Designing a nanobody against a CRM domain-containing protein

The target is a CRM domain-containing protein from Gammaproteobacteria: MAISNEQRKAYRAIGHQLNPIVTIASNGLTEGVIEELNRALDDHELIKIKVSVGDRELKKEVIAEVLKISKAELVQQIGNTALLIRRNPKAKPNLSNLKRL

The starting binder is a nanobody: QVQLVETGGGLVQTGGSLRLSCKASGRTSGVNTLGWFRQAPGKERDFVAKINTADGGTTYADSVKGRFTISRDNASNMVYLLMNNLKPEDTAVYYCAASLLKLDGPLSVSQVNYWGQGTQVTVSS

The site combines two target loop segments, A25 to T30 and V53 to D55, with nearby helices. These helices carry the target's hydrophobic I34, L58, V62 and I69, acidic E31, E57, E61 and E65, and basic K68.

All structures and binding effects here are computed, and none has been tested experimentally. Numbering is sequential along each chain, with no antibody scheme. Every swap is made in the binder, on the best design so far, called the parent sequence. The starting nanobody has no reliably modeled pose, so we cannot say what its residues touch.

Is it true that R27T+L101I, which removes a charge from the binding loop CDR1 and reshapes a hydrophobic side chain in CDR3, would leave binding unaffected?

Result: No, predicted binding drops. The pose stays uncertain, so contacts offer no explanation.

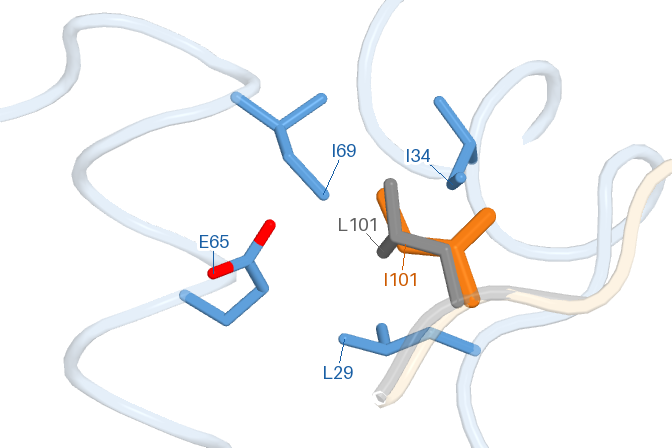
L101I, with the old side chain gray, the new one orange, and target L29, I34, E65 and I69 blue. Only one of the repeated predictions is pictured each time, with dashes for its possible hydrogen bonds; the text follows the consensus of the predictions, so the two can differ.

Suppose we build S29P+S110Q, stiffening CDR1 and lengthening a polar side chain in CDR3. Would it beat the parent sequence?

Result: Probably not; it is predicted to fall short. No clear pose emerges, and either swap could be responsible.

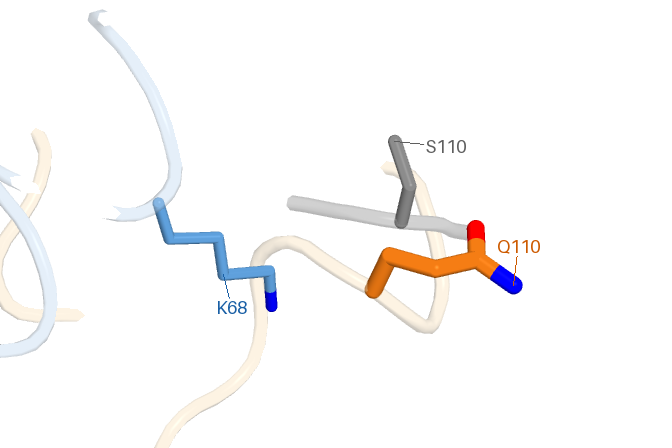
S110Q, shown with target K68.

Is the interaction likely to be reinforced by K102P, which trades a flexible, charged CDR3 residue for proline?

Result: No, it is predicted to be undermined. Proline restricts the backbone and removes its amide hydrogen, but without a dependable pose that reason is a guess.

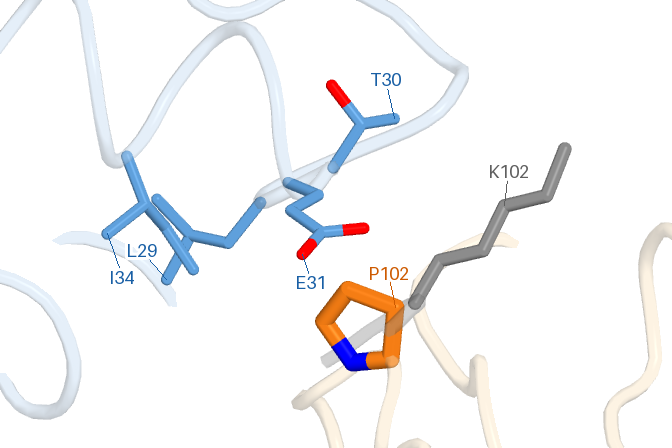
K102P, shown with target L29, T30, E31 and I34.

L101S puts a small polar side chain in place of a CDR3 leucine. Is that an upgrade or a downgrade?

Result: A predicted downgrade, with the binder's placement still unresolved.

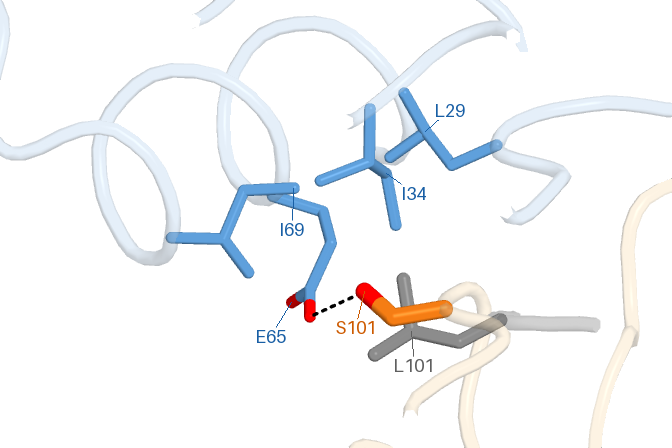
L101S, shown with target L29, I34, E65 and I69.

True or false: L101N, which roughly keeps leucine's shape but makes it polar, gives a weaker binder.

Result: True, it is computed to be weaker, again with no settled pose. Polarity alone seems an incomplete explanation, since isoleucine also lost here, although with a partner swap.

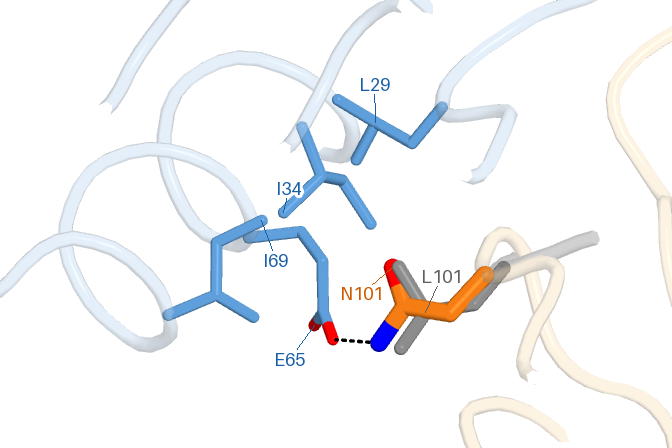
L101N, shown with target L29, I34, E65 and I69.

Would binding be unaffected by L100I+Y114E, which moves a side-chain branch and replaces an aromatic ring with an acid, both in CDR3?

Result: No, it is expected to drop. An added negative charge may suit this acidic site poorly, but we have no trustworthy pose to check.

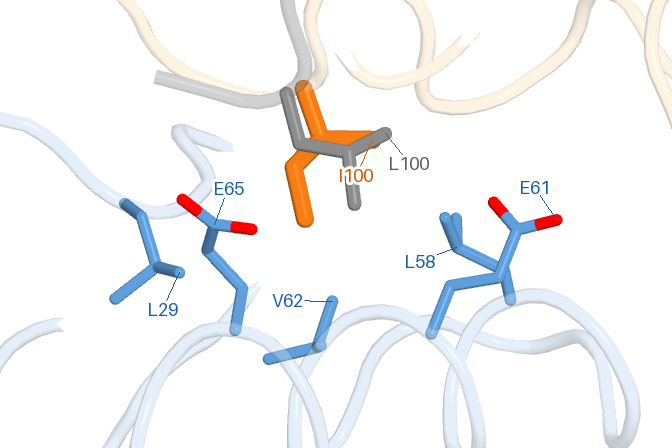
L100I, shown with target L29, L58, E61, V62 and E65.

If we built K102W, placing a bulky aromatic in CDR3, would it outperform the parent sequence?

Result: Probably not; its predicted binding falls short. The pose, and with it the cause, remains unclear.

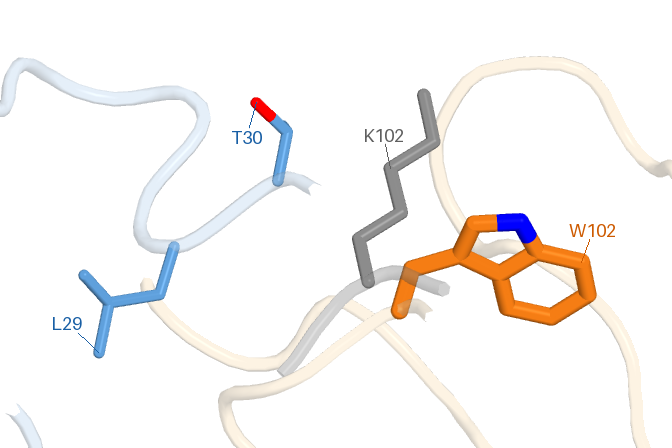
K102W, shown with target L29 and T30.

Is the interaction likely to be reinforced by S29N+L101S, which pairs a new CDR1 amide with the serine seen earlier?

Result: No, the prediction is a weaker interaction with no clear placement. The starting nanobody is still the parent sequence.

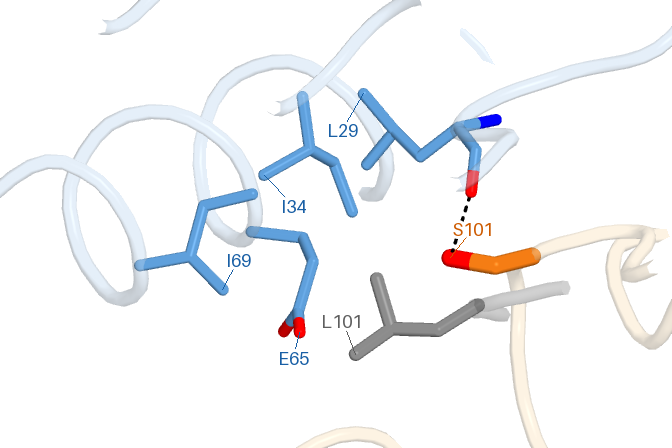
L101S from this pair, shown with target L29, I34, E65 and I69.

L101F+Y114W enlarges two CDR3 side chains, leaving both aromatic. Upgrade or downgrade?

Result: A large predicted upgrade, and this becomes the parent sequence. The binder now has a well-defined pose. Its F101 rests against target L29, I34, E65 and I69, while its W114 only grazes target E61. A phenyl ring plausibly fills this mostly hydrophobic patch better than leucine, isoleucine, serine or asparagine, though the credit cannot be divided between the two swaps.

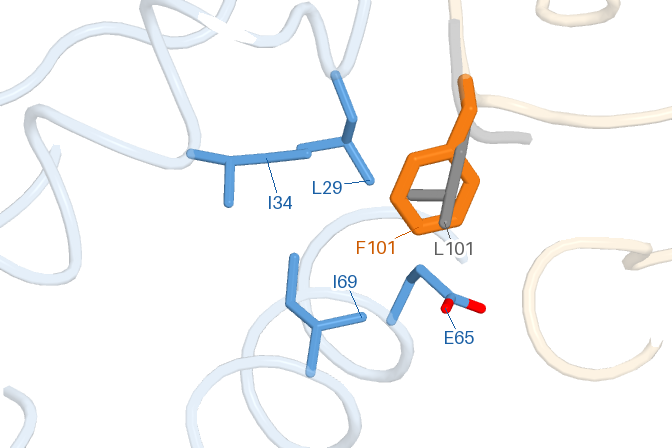
L101F, shown with target L29, I34, E65 and I69.

In CDR3, binder K102 shares a backbone hydrogen bond with target L29 and leans on target T30. Binder D104 hydrogen-bonds through its backbone to target E31, despite their like charges. True or false: K102D+D104A weakens binding.

Result: True, predicted binding is far weaker, and the defined pose is lost. An acid at binder position 102 may be unwelcome against this target loop, or the native aspartate may help shape CDR3.

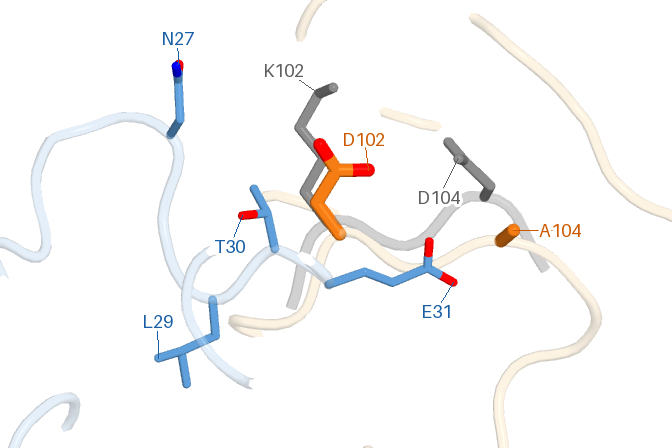
K102D+D104A, shown with target N27, L29, T30 and E31.

Binder G30, in CDR1, just brushes target L58. Is it true that G30D would leave binding unaffected?

Result: No, computed binding falls sharply, and the binder can no longer be placed reliably. This position may lack room for a side chain or need glycine's backbone freedom.

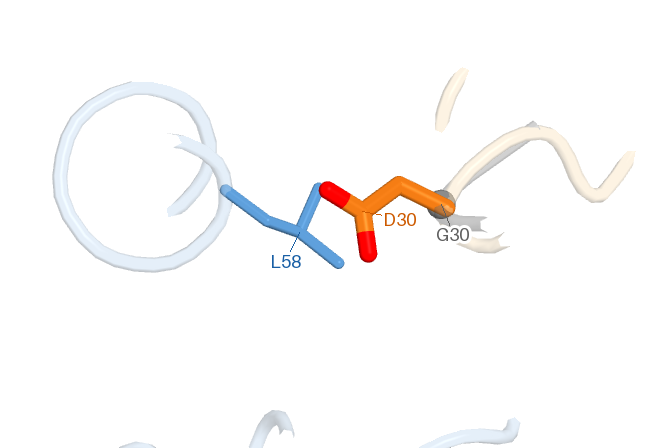
G30D laid onto the earlier design's pose, shown with target L58.

Binder A54, in CDR2, makes no consistent target contact, while binder K102 lies along target L29 and T30. Would A54G+K102N beat the parent sequence?

Result: Most likely, yes; predicted binding improves, and both swaps carry forward. Binder N102 keeps lysine's contacts and adds a hydrogen bond to the backbone of target N27, while binder L103 now meets target T30. A short neutral amide may suit this loop better than proline, tryptophan or aspartate, although A54G could contribute indirectly.

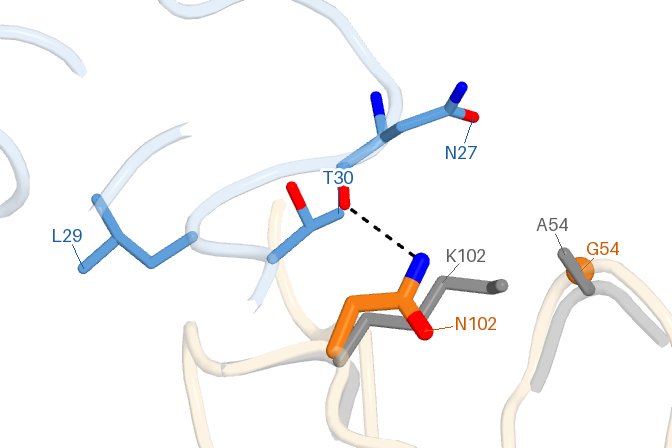
A54G+K102N, shown with target N27, L29 and T30.

Binder L103 sits against target T30 and E31, and binder D104 still holds its backbone bond to that glutamate. Is the interaction likely to be reinforced by L103Q+D104G in CDR3?

Result: No, it is predicted to suffer. Binder Q103 retains contact only with target E31, which binder G104 merely skims. Lost packing or a looser loop may outweigh any relief of charge repulsion.

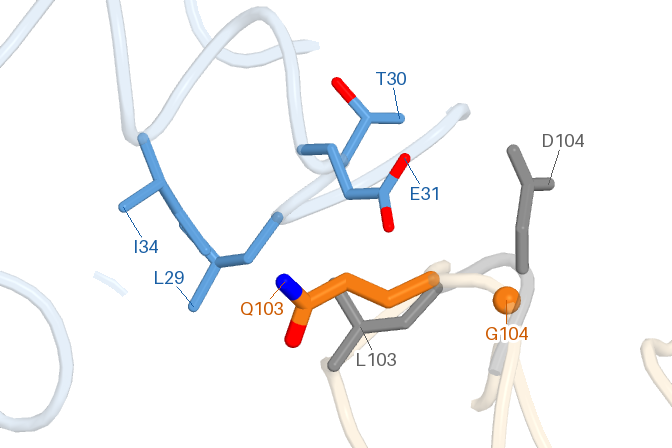
L103Q+D104G, shown with target L29, T30, E31 and I34.

Binder N32, in CDR1, lightly contacts target S26, N27 and G28. Is N32G an upgrade or a downgrade?

Result: A predicted upgrade, and the new parent sequence. Binder G32 only grazes target N27 and G28, but its neighbors gain backbone-to-backbone hydrogen bonds: binder S29 with target G54, and binder G30 with target S26. Binder R27 gains contact with target G54 while losing its salt bridge to target D55 and its contact with target E57. Binder D104 also loses its bond to target E31. Glycine probably lets CDR1 settle against the target loops well enough to repay those losses.

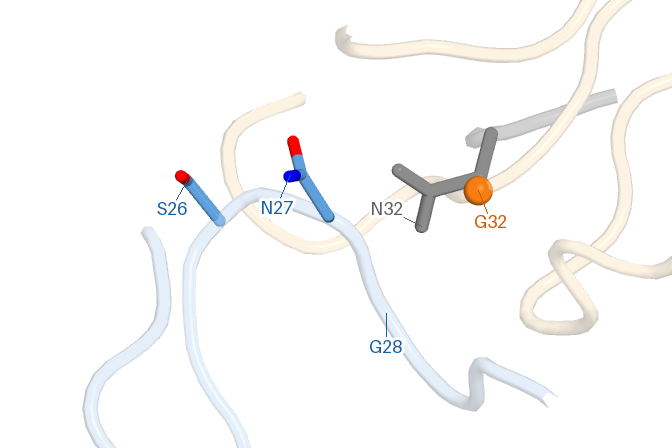
N32G, shown with target S26, N27 and G28.

Binder R27 lies against target G54 and D55. Binder L100 pairs backbones with target L29 and nestles against target E61, V62 and E65. True or false: R27K+L100H makes a weaker binder.

Result: True, it is predicted to be far weaker, with no dependable pose. Histidine may fit poorly where leucine meets the helix, though losing arginine could also matter.

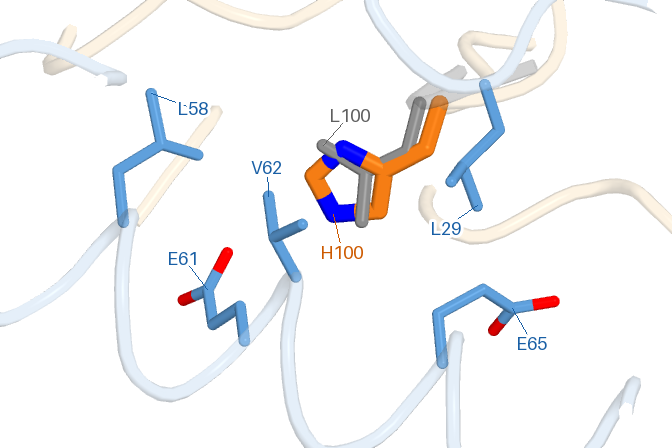
L100H, shown with target L29, L58, E61, V62 and E65.

Binder S29 has its backbone bond to target G54, and binder T53, in CDR2, rests on target N27. Would S29A+T53D leave binding unaffected?

Result: No, modeled binding drops steeply. Binder A29 loses the bond and only brushes target L58, binder D53 just skims target S26 and N27, and binder R27 leaves target G54. Alanine could make the same backbone bond, so its loss suggests a shifted loop, caused by either swap or both.

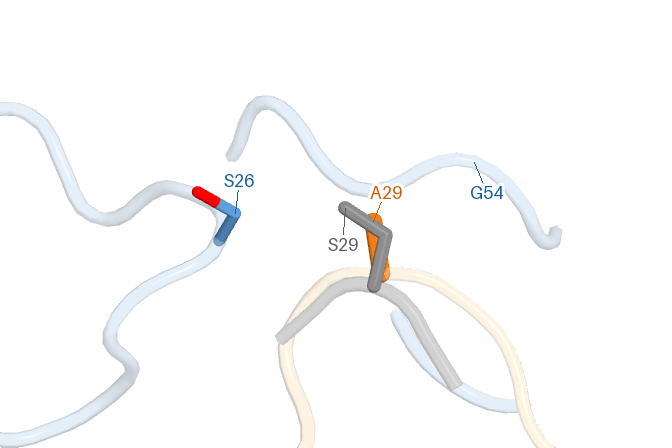
S29A, shown with target S26 and G54.

Binder G30 now shares a backbone hydrogen bond with target S26. Assuming G30H were built, would it beat the parent sequence?

Result: Probably not; it is predicted to fall far short, and the pose becomes uncertain. Both histidine and aspartate fail here, which points to limited space or backbone geometry more than to charge.

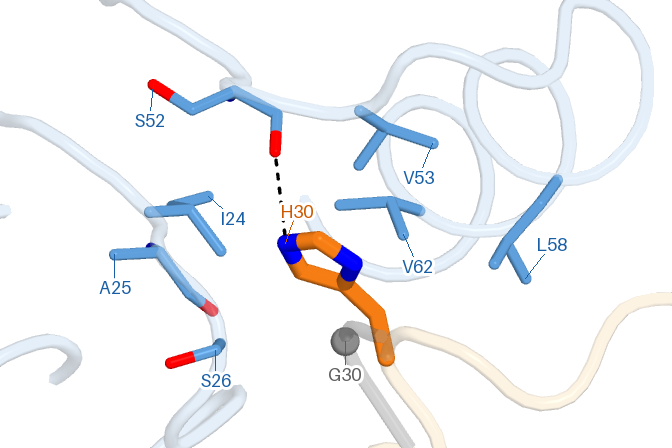
G30H, shown with target residues including A25, S26, V53, L58 and V62.

The best design overall carries N32G+A54G+L101F+K102N+Y114W and is predicted to bind far better than the start, with a confidently modeled interface: QVQLVETGGGLVQTGGSLRLSCKASGRTSGVGTLGWFRQAPGKERDFVAKINTGDGGTTYADSVKGRFTISRDNASNMVYLLMNNLKPEDTAVYYCAASLFNLDGPLSVSQVNWWGQGTQVTVSS

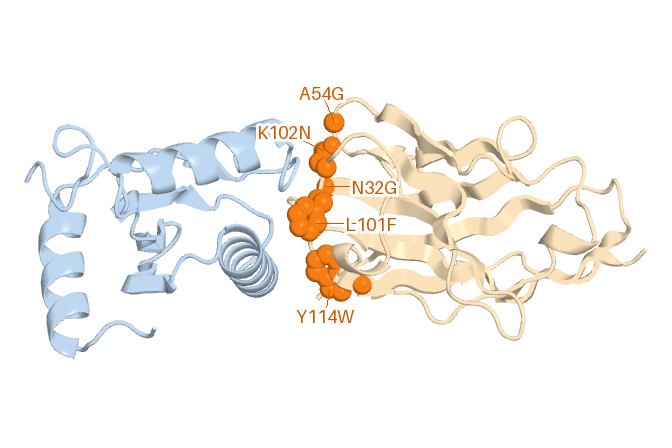
The final complex, with the target pale blue, the binder pale orange, and side chains that differ from the start as orange spheres.

So what does this target want? In the binder's CDR3, the predictions favor hydrophobic side chains against the helices: leucine at 100 beside target V62, phenylalanine at 101 on target L29, I34 and I69, and tryptophan at 114, which ends up against target L58 and E61. They also favor a small neutral amide at binder position 102, bonding to the target's backbone, and leucine at 103 against target T30 and E31. Binder N113, never varied, adds a hydrogen bond to target E65.

In CDR1, the predictions favor a close backbone fit, with glycine at binder positions 30 and 32 and hydrogen bonds to target S26 and G54. They support keeping binder R27 and S29, along with T53 in CDR2, though preferences drawn from paired swaps are less certain. They disfavor a side chain at binder position 30, small polar residues at 101, and proline or tryptophan at 102. New acids also deserve caution, since every design that introduces one is predicted to bind less well.